# Mutating a minibinder against a galactitol transporter IIA subunit

The target is the PTS system galactitol-specific transporter subunit IIA from Lactobacillales.

Target sequence: MVYVVVNDADETVNDYQSAIRFAGKALLEVNNIKSDYIQACIDREVDFPTGLSLASGQGVAMPHGNSDFVTEDSVSVVRLSKPVAFGLMEDKNQKVDVTLVFNLALSSGKQHIAVLRKVIALFQDDVFIKKCQKNSVEEVASDIKAKLDS

Starting binder sequence: SEEERLAEIKDLEGLAADTAKVVADDTEEIKTGTAVKNTYLLHNFFTNYLAETEKKIAELKAQ

Co-folded model of the target and the binder:
Amino acid sequence: MVYVVVNDADETVNDYQSAIRFAGKALLEVNNIKSDYIQACIDREVDFPTGLSLASGQGVAMPHGNSDFVTEDSVSVVRLSKPVAFGLMEDKNQKVDVTLVFNLALSSGKQHIAVLRKVIALFQDDVFIKKCQKNSVEEVASDIKAKLDS
Amino acid sequence: SEEERLAEIKDLEGLAADTAKVVADDTEEIKTGTAVKNTYLLHNFFTNYLAETEKKIAELKAQ
């Protein structure tokens, strides 16, 4: 069972650090992460960036960090009001403009590789990505949860 | 505690082994020309994930 929440960010969320903080705040508020998790994700992003350029031309990011700080498996999704630059996973010296952030908070259980695979597979589904951008935050959260719990 | 640290190392070593298998399977698909678009994305992600897991194991063992 994975906890899923989706939120819209305003224009004050305009760099990768603030995007990760905004995503993590939603998980901290429900006690699914310890407070150190957010900074762990930010710190990891420097050395192991998570930005991906999708075939559609859209950019997504999957910030994640030390599983020791995760209490409940969760995905916090942020829809950015304008593109934010993240380091490109394939080459940290390049950047990609990201419009969706999937902050993954996954415990160190043996089963979470399957969750990661499901999330990455969803990024290749153009219908899913369009739904994430266009549907209500509640509908998107329910859809993601249904797909990760299947 | 020492018992908790050793248990975490064992759990992370299992995760690293499972992740390495995913990376190896993806590498073989690329070499044999059977890779699909999803294979490259998964390979990049899990290669980085494996490196992070191995770093954590090394840090715990150094304690």

All structures and changes in binding described here are computed predictions rather than experimental observations.

Trial 1. L41I replaces a leucine in the binder's second helix with its β-branched isomer. The starting design, which is the first incumbent, cannot be placed reliably on the target, so its residues have no assigned contacts. Predicted affinity is essentially unchanged, and the mutation is not kept. Ile41 does settle against the target's Leu52 and Ile120, a suitable hydrophobic setting, but without an evident advantage over leucine.

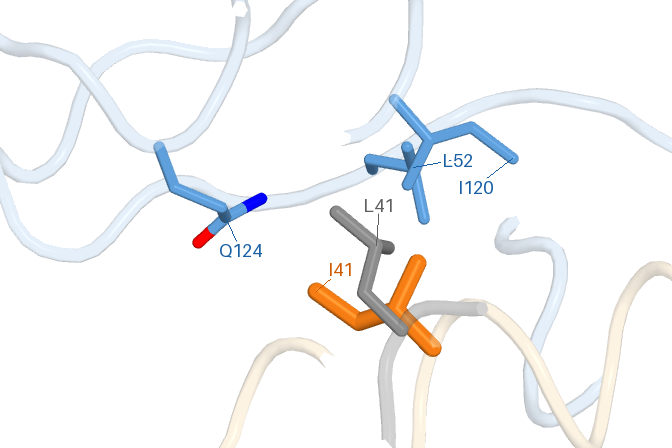
L41I near the target's Leu52, Ile120 and Gln124, with the old side chain in gray, the new one in orange and target residues in blue. In every panel, a dashed line is a polar contact in that particular model; the text counts only contacts that most of the models share.

Trial 2. E8Q removes the charge from Glu8, a first-helix residue with no established partner. The mutation is predicted to be harmless, and the incumbent stays. Gln8 forms a hydrogen bond with the target's Asp68. An amide is a reasonable neighbor for a carboxylate, yet this pairing brings no clear gain.

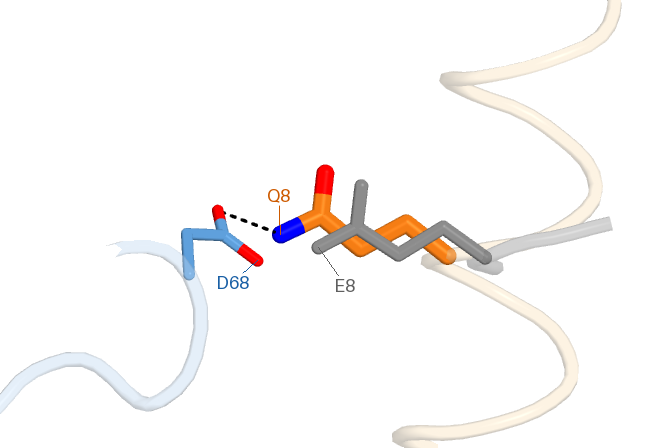
E8Q beside the target's Asp68.

Trial 3. F46P puts proline in the second helix in place of Phe46, whose contacts are undefined. The variant ranks lower and is discarded. It too lacks a dependable pose. Proline cannot donate a backbone hydrogen bond and may distort the helix, while losing the aromatic ring removes a large surface for packing.

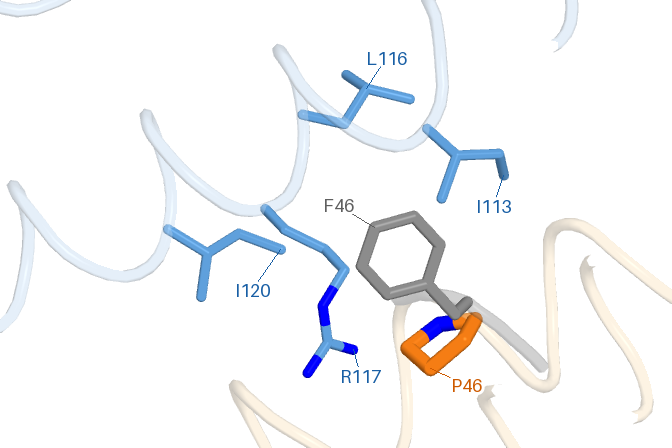
F46P with the target's Ile113, Leu116, Arg117 and Ile120.

Trial 4. E8L in the first helix is combined with N38Y and L42P in the second; none of the original residues has known contacts. The variant ranks level with the incumbent and is set aside. Its placement remains uncertain, so the tie is weak evidence that any one mutation, particularly a proline within a helix, is tolerated.

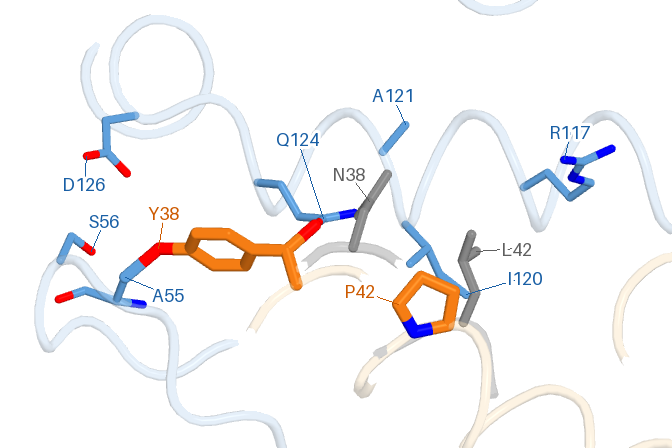
N38Y and L42P with nearby target residues, including Arg117, Ile120 and Gln124.

Trial 5. N38E, F45K and E52D alter second-helix residues that have no assigned partners. Together they are predicted to be harmful, and the incumbent stands. No reliable binding mode emerges. Exchanging a hydrophobic ring for a charged lysine could be costly, but its effect cannot be separated from the other two.

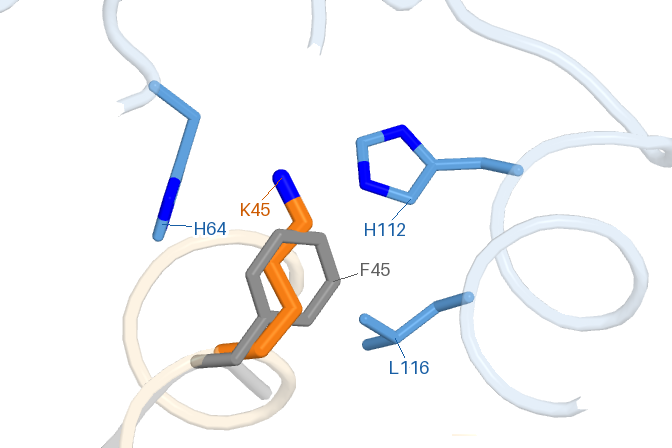
F45K near the target's His64, His112 and Leu116, with the old binder superimposed on the new pose.

Trial 6. L41V shortens Leu41, still unplaced in the incumbent's second helix. Predicted affinity holds steady, and leucine is retained. Like isoleucine, valine rests on the target's Leu52 and Ile120, suggesting that this patch accepts aliphatic side chains of several shapes.

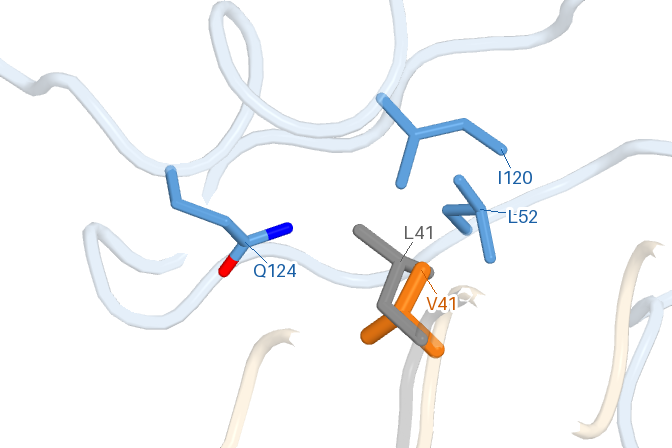
L41V among the target's Leu52, Ile120 and Gln124.

Trial 7. F45L exchanges the second helix's Phe45, also without defined contacts, for a smaller hydrophobic residue. The mutation is predicted to be harmless but is not adopted. Because neither design docks convincingly, the comparison cannot show that leucine would replace the ring in a well-formed interface.

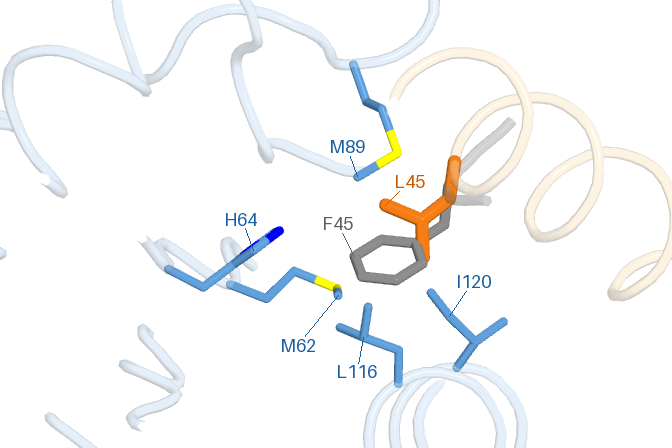
F45L with the target's Met62, His64, Met89, Leu116 and Ile120.

Trial 8. N44L makes a polar position in the second helix hydrophobic; Asn44 has no established contacts. Predicted affinity increases, and the variant becomes the incumbent. The binder now has a defined pose, with Leu44 lying against Met89 and Glu90 in a target loop. Leucine probably suits the methionine and the nonpolar stem of the glutamate. It also favors helices more than asparagine does, which may steady the binder.

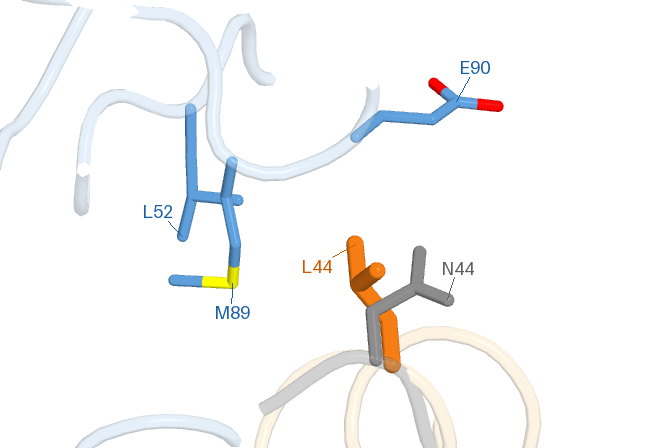
N44L beside the target's Leu52, Met89 and Glu90.

Trial 9. L15W enlarges Leu15, which reaches from the first helix to the target's Ile113. This variant ranks lower and is dropped. The pose becomes uncertain again, leaving no contacts to interpret. One possibility is that the bulky indole does not fit where leucine meets the target helix.

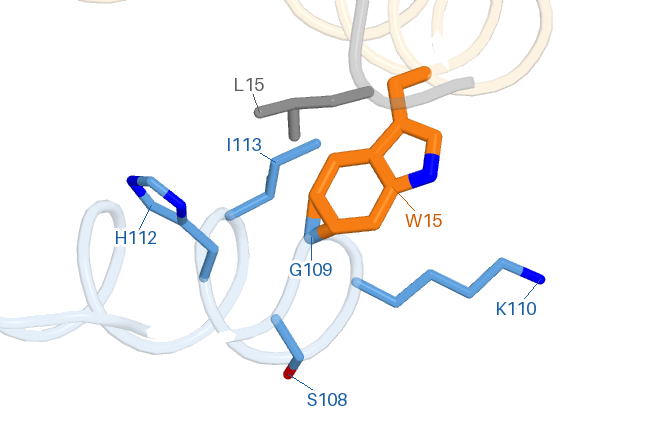
L15W near the target's Ser108, Gly109, Lys110, His112 and Ile113.

Trial 10. E52L replaces Glu52 in the second helix. This glutamate lies against the target's Arg44, Phe48 and His64, forming a salt bridge with the arginine and a hydrogen bond with the histidine. Predicted affinity decreases, so glutamate stays. The new leucine still touches Arg44 and Phe48 but can make neither polar bond. The binder's Lys55 also loses its salt bridge to the target's Asp47, while the binder's Asn48 gains contact with Phe48. The added packing apparently cannot repay the lost polar interactions.

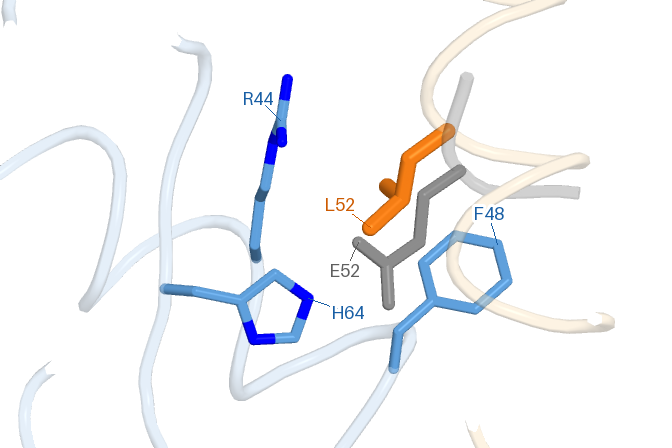
E52L with the target's Arg44, Phe48 and His64.

Trial 11. E8D shortens Glu8 in the first helix, which hydrogen-bonds to the target's Asn66 and sits near the like-charged Asp68. The ranking barely moves, and the incumbent is unchanged. Asp8 loses the hydrogen bond and remains close to Asp68. Together with the glutamine result, this suggests that position 8 contributes little.

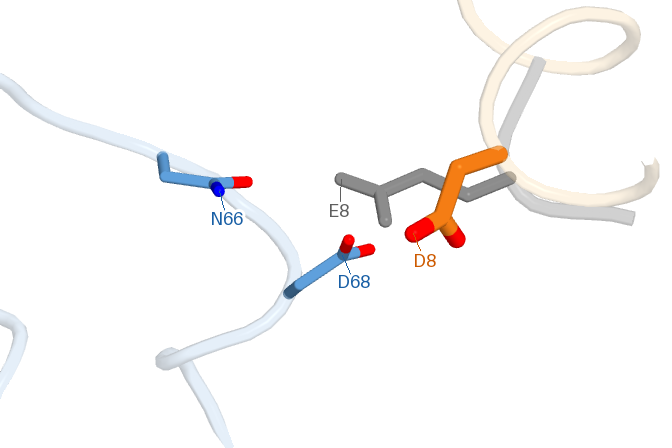
E8D near the target's Asn66 and Asp68.

Trial 12. K21I, L44D and F46H are made together. Lys21, in the first helix, has no persistent target contact. In the second helix, Leu44 touches the target's Met89 and Glu90, and Phe46 touches Ile113, Leu116 and Arg117. Predicted affinity decreases sharply, and the variant is rejected. It has no reliable pose. Aspartate could repel Glu90, and histidine offers a more polar ring to a largely hydrophobic patch, but no single mutation can be assigned the loss.

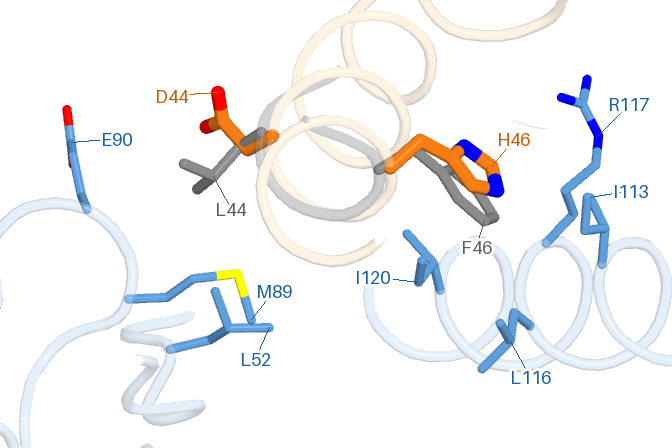
F46H and L44D with target residues including Met89, Glu90, Ile113 and Leu116, the variant being superimposed on the earlier design's pose.

Trial 13. L42E introduces a negative charge in the second helix, where Leu42 rests against the target's Arg117 and Ile120. The variant ranks much higher and takes over as incumbent. Glu42 keeps contact with Arg117 and adds a salt bridge to it. Meanwhile, the binder's Phe46 gains contact with Ile120, and its Lys37 meets the target's Gln124. The likely benefit is that glutamate complements the arginine's charge while the phenylalanine covers the hydrophobic surface that leucine leaves.

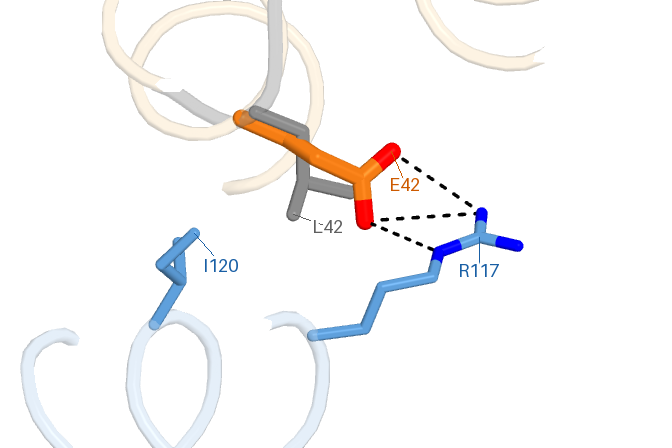
L42E beside the target's Arg117 and Ile120.

Trial 14. N48Q lengthens Asn48, a second-helix residue that only grazes the target's Phe48 and Met89. Predicted affinity stays about the same, and asparagine is kept. Gln48 lies more fully against the target's Phe48 and hydrogen-bonds to the backbone of its Pro49. These contacts do not explain the tie, though the cost of ordering and desolvating a longer polar side chain might offset them.

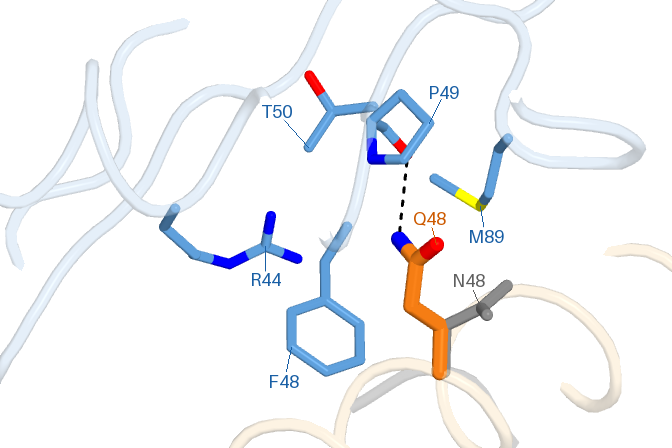
N48Q with the target's Arg44, Phe48, Pro49, Thr50 and Met89.

Trial 15. K37E, L44H and F46H all fall in the second helix. Lys37 contacts the target's Gln124, Leu44 contacts Met89 and Glu90, and Phe46 spans Ile113, Leu116, Arg117 and Ile120. The combination is predicted to be very harmful and is not carried forward. The binder again loses its defined placement. As in trial 12, positions 44 and 46 both become more polar, which points to a need for hydrophobic packing without isolating either position or excluding an effect of K37E.

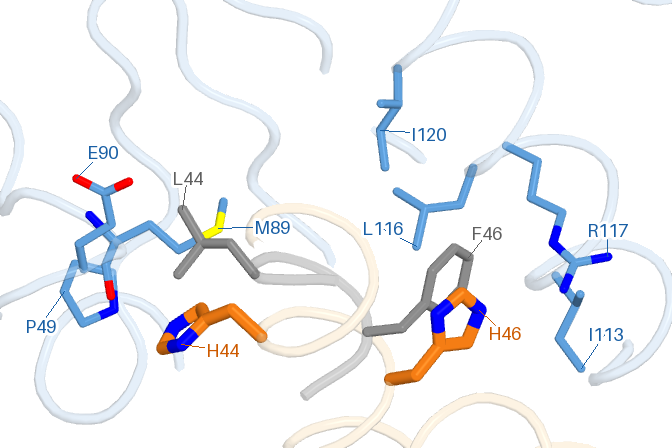
F46H and L44H with surrounding target residues, including Met89, Glu90, Ile113, Leu116, Arg117 and Ile120.

Trial 16. L44F places an aromatic ring in the second helix where Leu44 meets the target's Met89 and Glu90. The variant ranks lower, and leucine remains. Phe44 touches the same residues, while the binder's Glu8 loses its hydrogen bond to the target's Asn66. That bond seemed dispensable in trial 11, so a poorer fit of the larger, rigid ring is the more plausible cause. Hydrophobicity alone appears insufficient here.

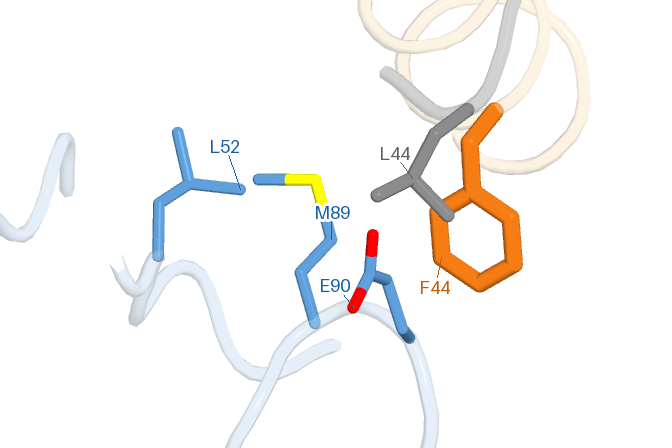
L44F beside the target's Leu52, Met89 and Glu90.

Trial 17. T32S in the first helix accompanies A51E and K56Q in the second. Thr32 has no lasting target contact, Ala51 touches the target's Phe48, and Lys56 brushes Asn66. The set is predicted to be helpful, and the variant becomes the incumbent. Ser32 still makes no steady contact, Glu51 lies against Phe48, and Gln56 lightly touches the target's Arg44 and Asn66. Elsewhere, the binder's Val22 gains contact with the target's Arg117, and its Glu8 loses the hydrogen bond to Asn66. A more negative binder surface near Arg44 may help, but the contacts single out no cause, and the credit belongs to the set.

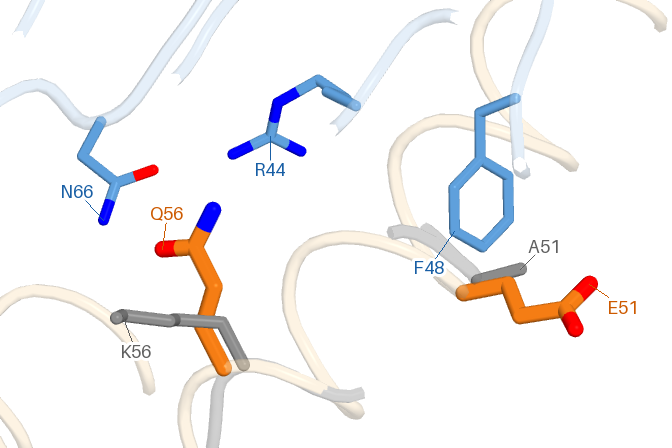
A51E and K56Q near the target's Arg44, Phe48 and Asn66.

The best design overall is that of trial 17, carrying T32S, L42E, N44L, A51E and K56Q. It ranks far higher than the starting design, and its interface is predicted with confidence.

Final binder sequence: SEEERLAEIKDLEGLAADTAKVVADDTEEIKSGTAVKNTYLEHLFFTNYLEETEKQIAELKAQ

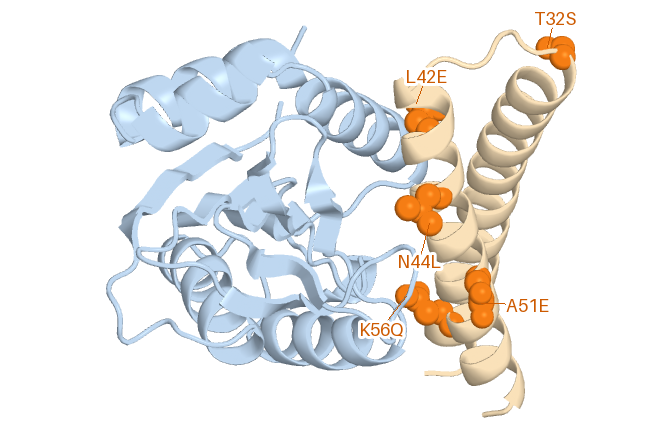
The final complex, with the target in pale blue, the binder in pale orange and side chains that differ from the start as orange spheres.

Against this target, the predictions favor a hydrophobic center supplied mainly by the binder's second helix. Phe45 meets the target's Met62, His64, Met89, Leu116 and Ile120, while Phe46 covers Ile113, Leu116, Arg117 and Ile120. The binder's Tyr49, never mutated, lies against the target's His64, His112 and Leu116 and hydrogen-bonds to His112. Medium-sized aliphatic residues flank these rings: Leu44 at the target's Met89 and Glu90, Leu15 at His112 and Ile113, and Leu41 at Leu52 and Ile120, where isoleucine and valine also make contact.

Around that center, the predictions favor complementary charges. The strongest evidence is for glutamate at binder position 42, paired with the target's Arg117, and at position 52, paired with Arg44 and His64. The binder's Lys55 adds a salt bridge to the target's Asp47. The alternatives tried at binder positions 8 and 48 offer no predicted gain.

The changes to avoid, by the same predictions, are larger aromatic residues at binder positions 15 and 44, proline at 46, and a hydrophobic replacement for Glu52. Polar or charged residues at 44, 45 and 46 also look unfavorable, although that evidence comes largely from combined mutations.